# Mutating a minibinder against a HicA family toxin

The target is a type II toxin-antitoxin system HicA family toxin from Gammaproteobacteria.

Target sequence: MPTILLDQTNASLHTSKAAKRCEEVVKLLEGLGFQVRDGKCPGHKIYTHPGLPDFRSGSFNCEHGKNPQIKLAYISNILRVLSEHDSALRAYLER

Starting binder: SKEEEEEFILEIIRDLFQMYVSDLTELAELRRRLAQAGSASKAIAARITYVEEDIEILEEELISSFNAAEAKGLESAEILALKREFERLRRARS

Backbone model:
């Protein structure tokens, strides 16, 4: 079920905050239908979602280097976004 | 805790604000260079467009972050000072 994917993503971000790599977060967001692109500043990622009419964009910063990590504050911010748009995400994923 | 939530959102706001000020600084320099080189410099004009687009993204993210802080009752002196300065800079730009 597509909504299981959202539940799994929430659980993964919640339980593994300190260990998350930026590439992993990008893949998790893309799996929920988000589009992730680079911003002007190196390591700045911007995510949008075509199925969420009340969501403009979100962002996070990747640290530098090979296989960079993401700060806990950005994981918490992503969890807030997923919570705020829970119903719309579930509807999108079931279509 | 509330203190931990405030530190999280402050960290994000500081990052975004630093990028915003950097973009405004670059934009001012690019506009000065364009005026000196004349309007025929396509490279400078293209960079200006790119920086202006990034500024708009950063403004939206900063607004969202300040709204999130307000919704959670996070009113530390630093958050309020950054919000005041952001509003001043945004007003000066428009």
């Amino acid at each position: 079920m597509p909504t299981i994917l959202l539940d799994q993503t929430n659980a993964s971000l919640h339980t593994s905050k300190a260990a998350k790599r930026c590439e992993e977060v990008v893949k998790l967001l893309e799996g929920l239908g988000f589009q992730v692109r680079d911003g002007k500043c190196p390591g700045h990622k911007i995510y949008t979602h075509p199925g969420l009419p009340d969501f403009r964009s979100g962002s996070f910063n990747c640290e530098h280097g090979k296989n960079p990590q993401i700060k806990l504050a950005y994981i918490s911010n992503i969890l807030r976004v997923l919570s705020e748009h829970d119903s719309a995400l579930r509807a999108y994923l079931e279509r | 805790s509330k203190e931990e939530e405030e530190e999280f959102i402050l960290e994000i706001i500081r990052d975004l604000f630093q990028m915003y000020v950097s973009d405004l600084t670059e934009l001012a320099e690019l506009r000065r260079r364009l005026a000196q080189a004349g309007s025929a410099s396509k490279a400078i004009a293209a960079r200006i467009t790119y920086v202006e687009e990034d500024i708009e993204i950063l403004e939206e993210e900063l607004i969202s972050s300040f709204n999130a802080a307000e919704a959670k009752g996070l009113e530390s002196a630093e958050i309020l000072a950054l919000k005041r300065e952001f509003e001043r800079l945004r007003r000066a730009r428009s």

All structures and binding effects here are computed predictions, not measurements.

## Round 1: F8Y and D23S

In silico, the F8Y/D23S variant's affinity falls far below that of the starting design, our first running best. Binder F8, on helix 1, originally rests against target L72, A73 and S76, while binder D23 forms a salt bridge with target K40. The variant has no reliable docked position, so we cannot tell whether the added hydroxyl, the lost charge or both are responsible.

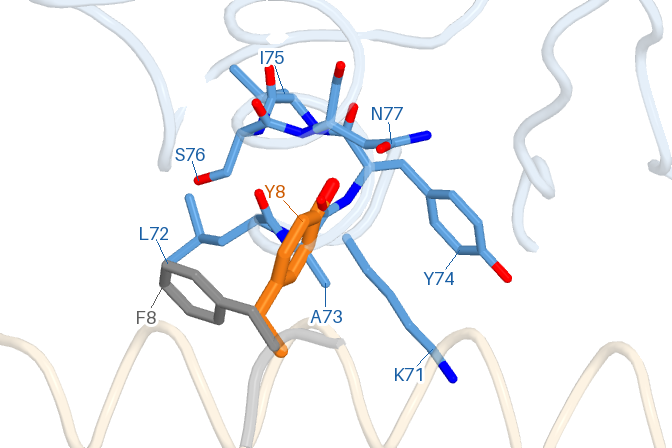
F8Y overlaid on the earlier pose near target L72, A73 and S76, with the old side chain gray, the new one orange and target residues blue. These views use one predicted model apiece and draw its polar contacts as dashes; the text counts only contacts that most of the models share.

## Round 2: F8G and D54H

The predicted effect of F8G with D54H on binding is severely detrimental. Binder D54, on helix 2, lies against target K40 and hydrogen-bonds to its backbone. Histidine changes that side chain's shape and charge, while glycine removes the ring at position 8 and tends to loosen helices. Either could hurt, but the modelled complex is too uncertain to say.

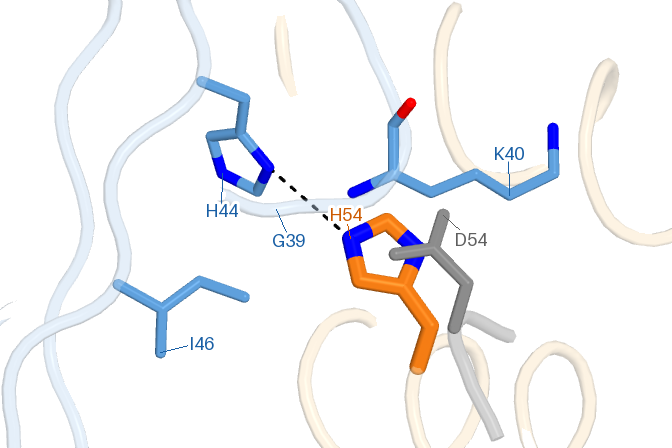
D54H with target G39, K40, H44 and I46.

## Round 3: D54I and K72I

If you make D54I and K72I, predicted binding drops steeply. Isoleucine's side chain cannot reproduce the hydrogen bond from binder D54 to the target backbone, whereas binder K72 only grazes target R80 to begin with. I suspect position 54, though the variant yields no dependable structure to check.

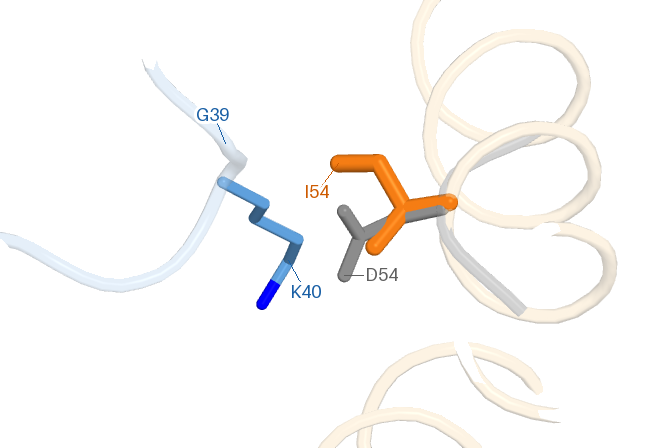
D54I superimposed on the earlier pose, beside target G39 and K40.

## Round 4: L16Y and D54R

With L16Y and D54R, the binder is expected to hold the target far less avidly. Binder L16 just brushes target H44 and S59, and a tyrosine may not fit there. Arginine at 54 would bring a positive charge beside target K40. Both explanations are guesses, since no convincing binding mode emerges.

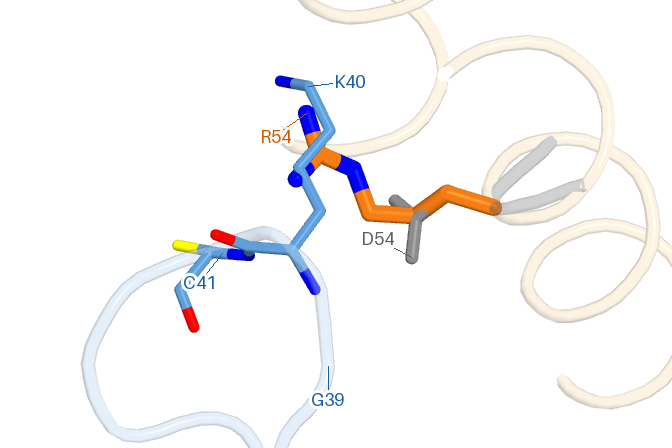
D54R placed on the earlier pose, with target G39, K40 and C41.

## Round 5: E11V

Against the running best, still the starting design, E11V wins on predicted binding. Binder E11 touches target A73 and forms a salt bridge with target K71. Valine keeps the A73 contact and gives up the bridge, while elsewhere binder E60 gains one with target R56. A compact nonpolar group plausibly suits the alanine's methyl better, though the new ion pair may also contribute. E11V is carried forward.

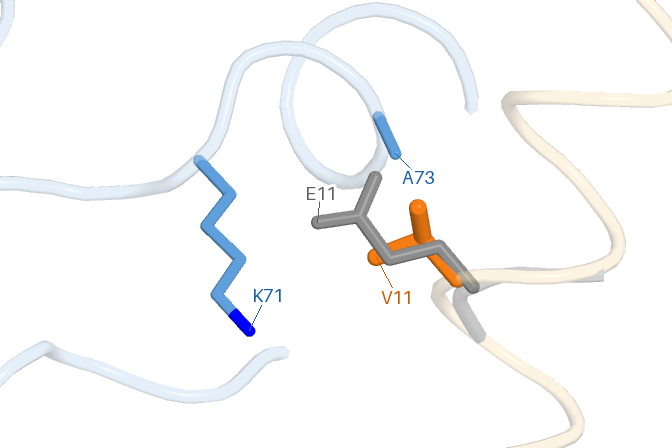
E11V beside target K71 and A73.

## Round 6: M19F

The M19F variant's computed affinity declines relative to the running best. Phenylalanine sits against target C41 and H44, just as methionine does, so the contacts do not explain the loss. The binder keeps M19.

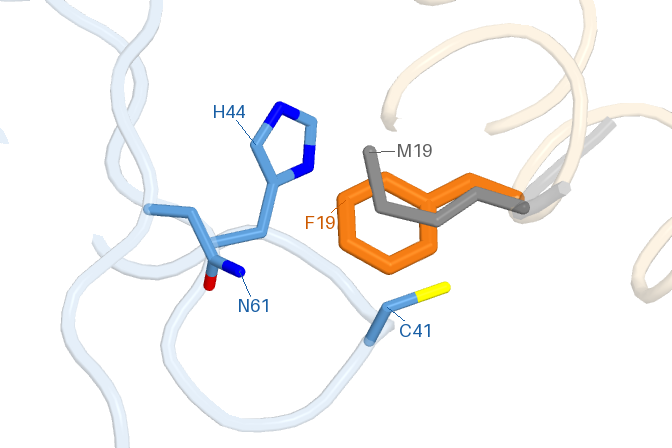
M19F with target C41, H44 and N61.

## Round 7: D54E and E61L

The modelled effect of D54E with E61L is detrimental to binding. In the running best, binder D54 leans on target K40, and binder E61 skims target S57, G58 and S59. The variant docks differently: its E54 makes a salt bridge to target K71 and a hydrogen bond to target Y74, while its L61 meets target Y74 and N77. These contacts are chemically reasonable, but apparently do not make up for the arrangement they replace.

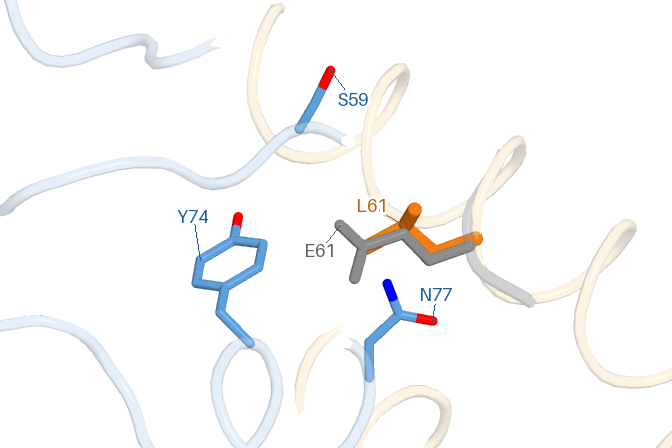
E61L with the old binder overlaid on the new pose, near target S59, Y74 and N77.

## Round 8: E26L and E60D

Make E26L and E60D, and predicted binding goes down sharply. Binder E26 and E60 form salt bridges with target K40 and R56, respectively. In the variant the pose shifts, and neither replacement keeps a lasting contact. Leucine has no charge and aspartate has less reach, so the binder probably loses its grip on both basic residues.

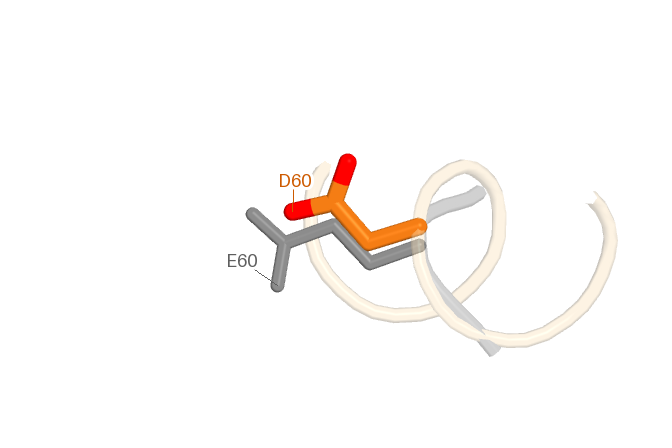
E60D with the old binder overlaid on the new pose, and no target residue near enough to draw.

## Round 9: E60Y and S76N

With E60Y and S76N, the binder is predicted to bind more avidly. Binder Y60 trades the salt bridge with target R56 for packing against that same arginine, whose flat guanidinium group is a good partner for an aromatic ring. Binder position 76 lies in a loop and makes no persistent target contact before or after. That points toward the tyrosine, although the pair does not isolate it. Both mutations are carried forward.

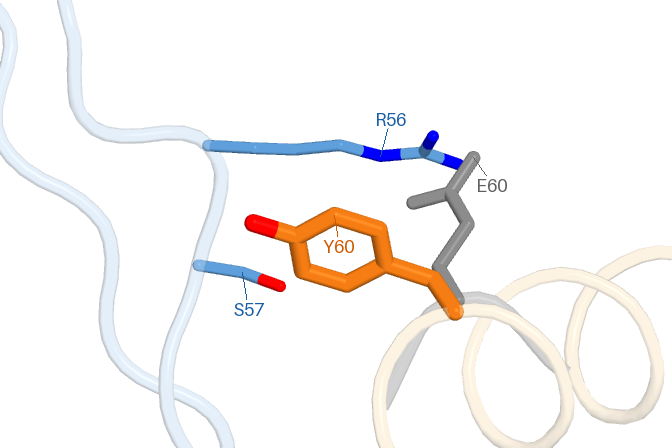
E60Y beside target R56 and S57.

## Round 10: E26R

Against the running best, E26R loses heavily on predicted binding. The mutation turns a salt-bridge partner of target K40 into a like charge, and the binder can no longer be placed with any certainty. Repulsion is the natural reading, but since the E26L variant also fares badly, simply losing the acid may matter too.

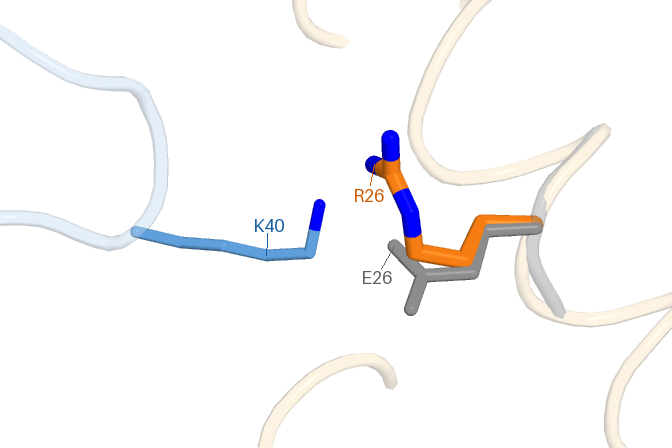
E26R superimposed on the earlier pose, next to target K40.

## Round 11: F8Y and Y60G

In silico, the F8Y/Y60G variant's affinity is lower than the running best's. Binder Y8 keeps phenylalanine's contacts with target L72, A73 and S76, while binder G60 lets go of target R56. The missing ring at 60 is the more visible cause, but both variants containing F8Y lose ground, so the hydroxyl may carry a cost as well.

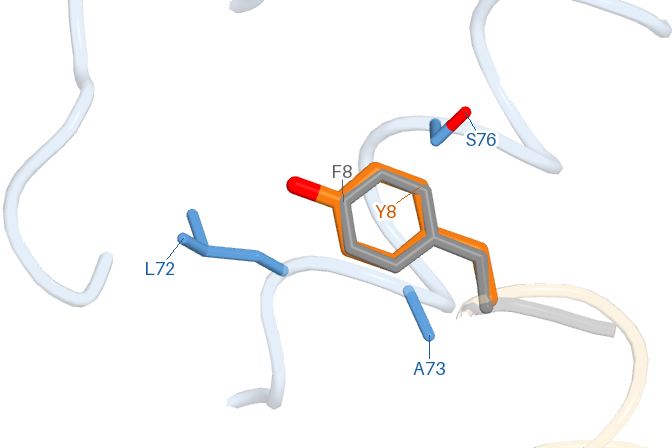
F8Y with target L72, A73 and S76.

## Round 12: Y50E

The computed effect of Y50E on binding is unfavorable. Binder Y50 lies against target K40, whereas the glutamate finds no stable partner on the target. An acid near a lysine sounds attractive, but lysine also has a long hydrocarbon stem, and this position seems better suited to covering it with a ring.

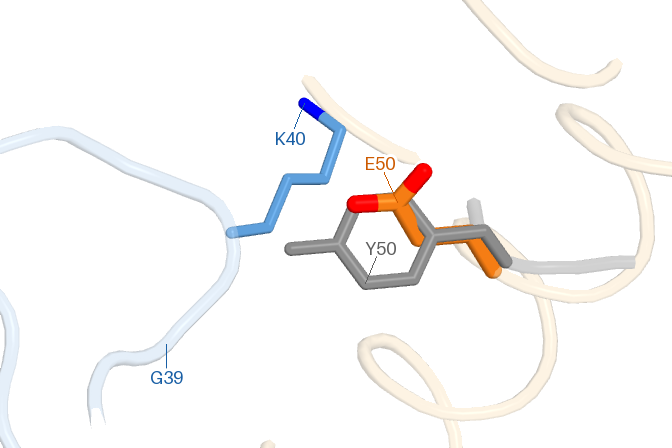
Y50E near target G39 and K40.

## Round 13: D15Q and I57S

If you introduce D15Q and I57S, modelled binding falls a long way. Binder D15 hydrogen-bonds to target N61 and Y74 and pairs with target K71, while binder I57 rests on target I46. The variant adopts another pose, in which its Q15 merely skims target A73 and S76, and its S57 hydrogen-bonds to target H44 and touches target Y74. A polar network and a hydrophobic contact vanish together, and either could explain the fall.

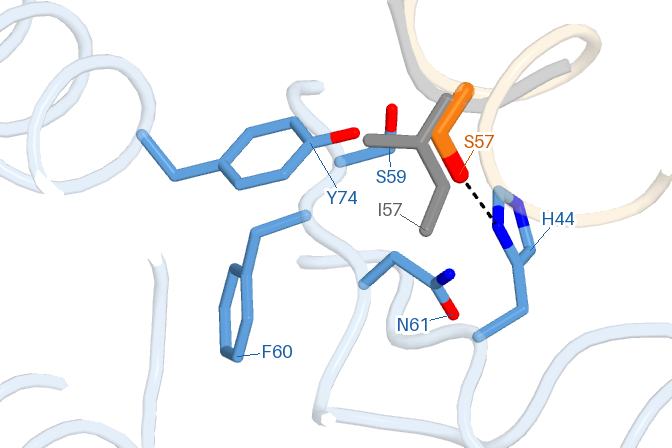
I57S with the old binder overlaid on the new pose, near target H44, S59, N61 and Y74.

## Round 14: M19F and R47E

With M19F and R47E, the binder is expected to bind the target more avidly. Binder R47 holds a positive charge close to target K40, and glutamate turns that encounter into a salt bridge. Binder F19 retains target C41 and H44 and also reaches target N61.

The neighbors adjust too. Binder D15 now packs against target N61, binder E26 packs against target K40, and binder Y50 hydrogen-bonds to the backbone of target D38, while binder D23 releases target K40. Since M19F alone loses in round 6, the charge reversal is the likelier driver, though that test uses an earlier background. Both mutations are carried forward.

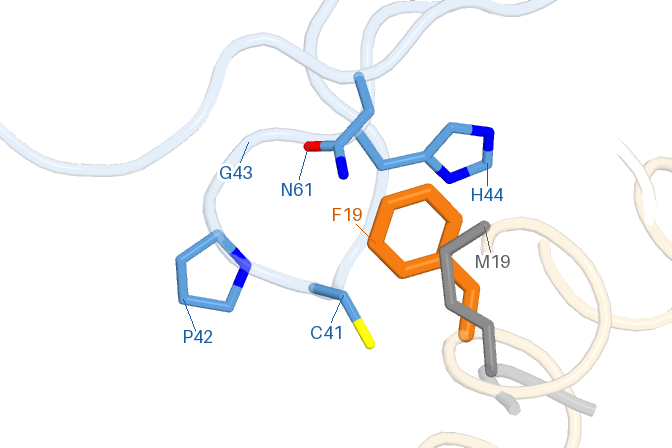
M19F among target C41, P42, G43, H44 and N61.

## Round 15: F19Y and E56D

Against the running best, F19Y with E56D is predicted to lose on binding. Binder Y19 stays on target C41 and H44 and hydrogen-bonds to target N61, but binder D15 loses its own bond and packing there. Binder E26 also stops packing against target K40. Either acid at binder position 56 only grazes target R56, so my inference is that the new hydroxyl competes with D15 for its partner.

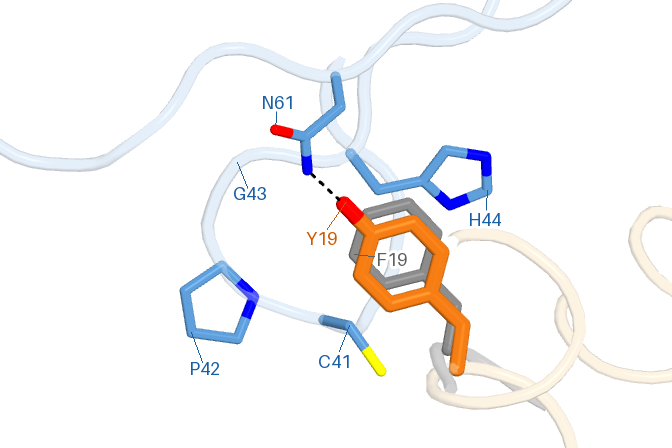
F19Y among target C41, P42, G43, H44 and N61.

## Round 16: F19L and E61Y

The F19L/E61Y variant's computed affinity declines drastically from the running best. Binder E61 hydrogen-bonds to target S57 and S59, including the latter's backbone, and lies over target G58. A bulky tyrosine would struggle to copy that fit, and leucine at 19 removes the ring facing target C41, H44 and N61. Without a trustworthy pose, the blame remains unassigned.

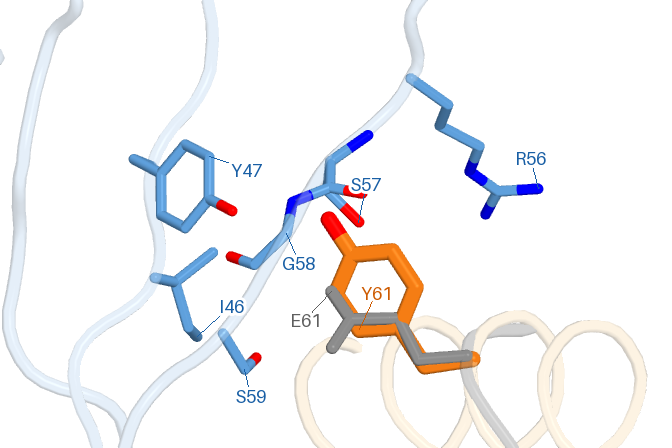
E61Y placed on the earlier pose, near target I46, R56, S57, G58 and S59.

## Round 17: D15H and L58H

The predicted effect of D15H with L58H is strongly detrimental. Binder H15 keeps its hold on target Y74 but loses target N61 and the salt bridge to target K71. Binder H58 replaces leucine's packing against target H44 with a hydrogen bond.

Elsewhere, binder E56, Y60 and E61 gain contacts around target R56 and S57, while binder Y50 loses its bonds to the target backbone and binder V51 leaves target K40. The gains at one end of the interface apparently cannot cover the losses.

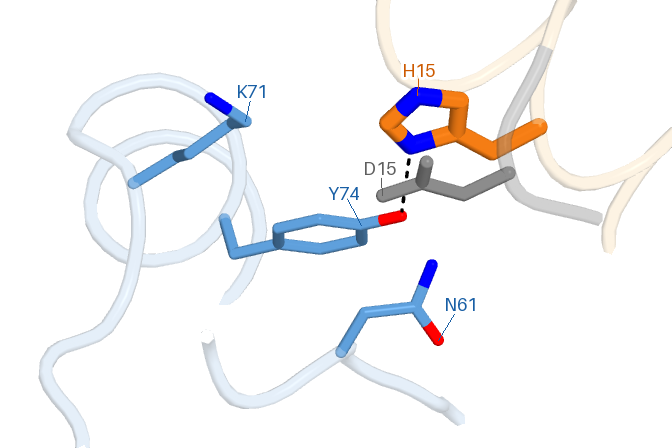
D15H with target N61, K71 and Y74.

## The best design

The round 14 variant is the best overall. It carries E11V, M19F, R47E, E60Y and S76N, has a confidently modelled interface, and is predicted to bind far better than the start.

Final binder: SKEEEEEFILVIIRDLFQFYVSDLTELAELRRRLAQAGSASKAIAAEITYVEEDIEILEYELISSFNAAEAKGLENAEILALKREFERLRRARS

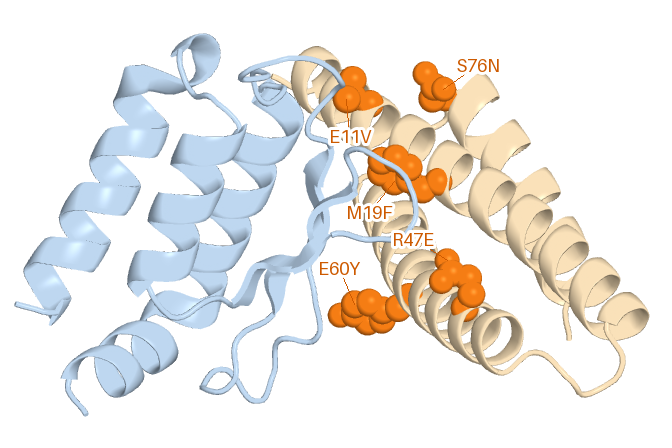
The final complex, with the target pale blue, the binder pale orange and side chains that differ from the start as orange spheres.

## What this target wants

On binder helix 1, the predictions favor nonpolar F8, V11 and I12 against the target helix around A73, followed by an aspartate at 15 to engage target N61, K71 and Y74. Binder position 19 suits a hydrophobic group over target C41 and H44, with phenylalanine coming out ahead only alongside R47E.

Around target K40, they favor both charge and packing: acids at binder positions 26 and 47, Y50 and V51 against the lysine, and D54 at its backbone. Farther along helix 2, the best design puts aliphatic I57 and L58 on target I46 and H44, an aromatic Y60 on target R56, and the carboxylate of E61 on target S57 and S59.

The predictions argue against placing positive charge near target K40, removing the rings at binder positions 50 and 60, or adding a hydrogen bond that displaces an existing one. Every variant replacing binder F8, D15, D54 or E61 also fares worse, so these are best kept, although each is only ever changed together with another residue.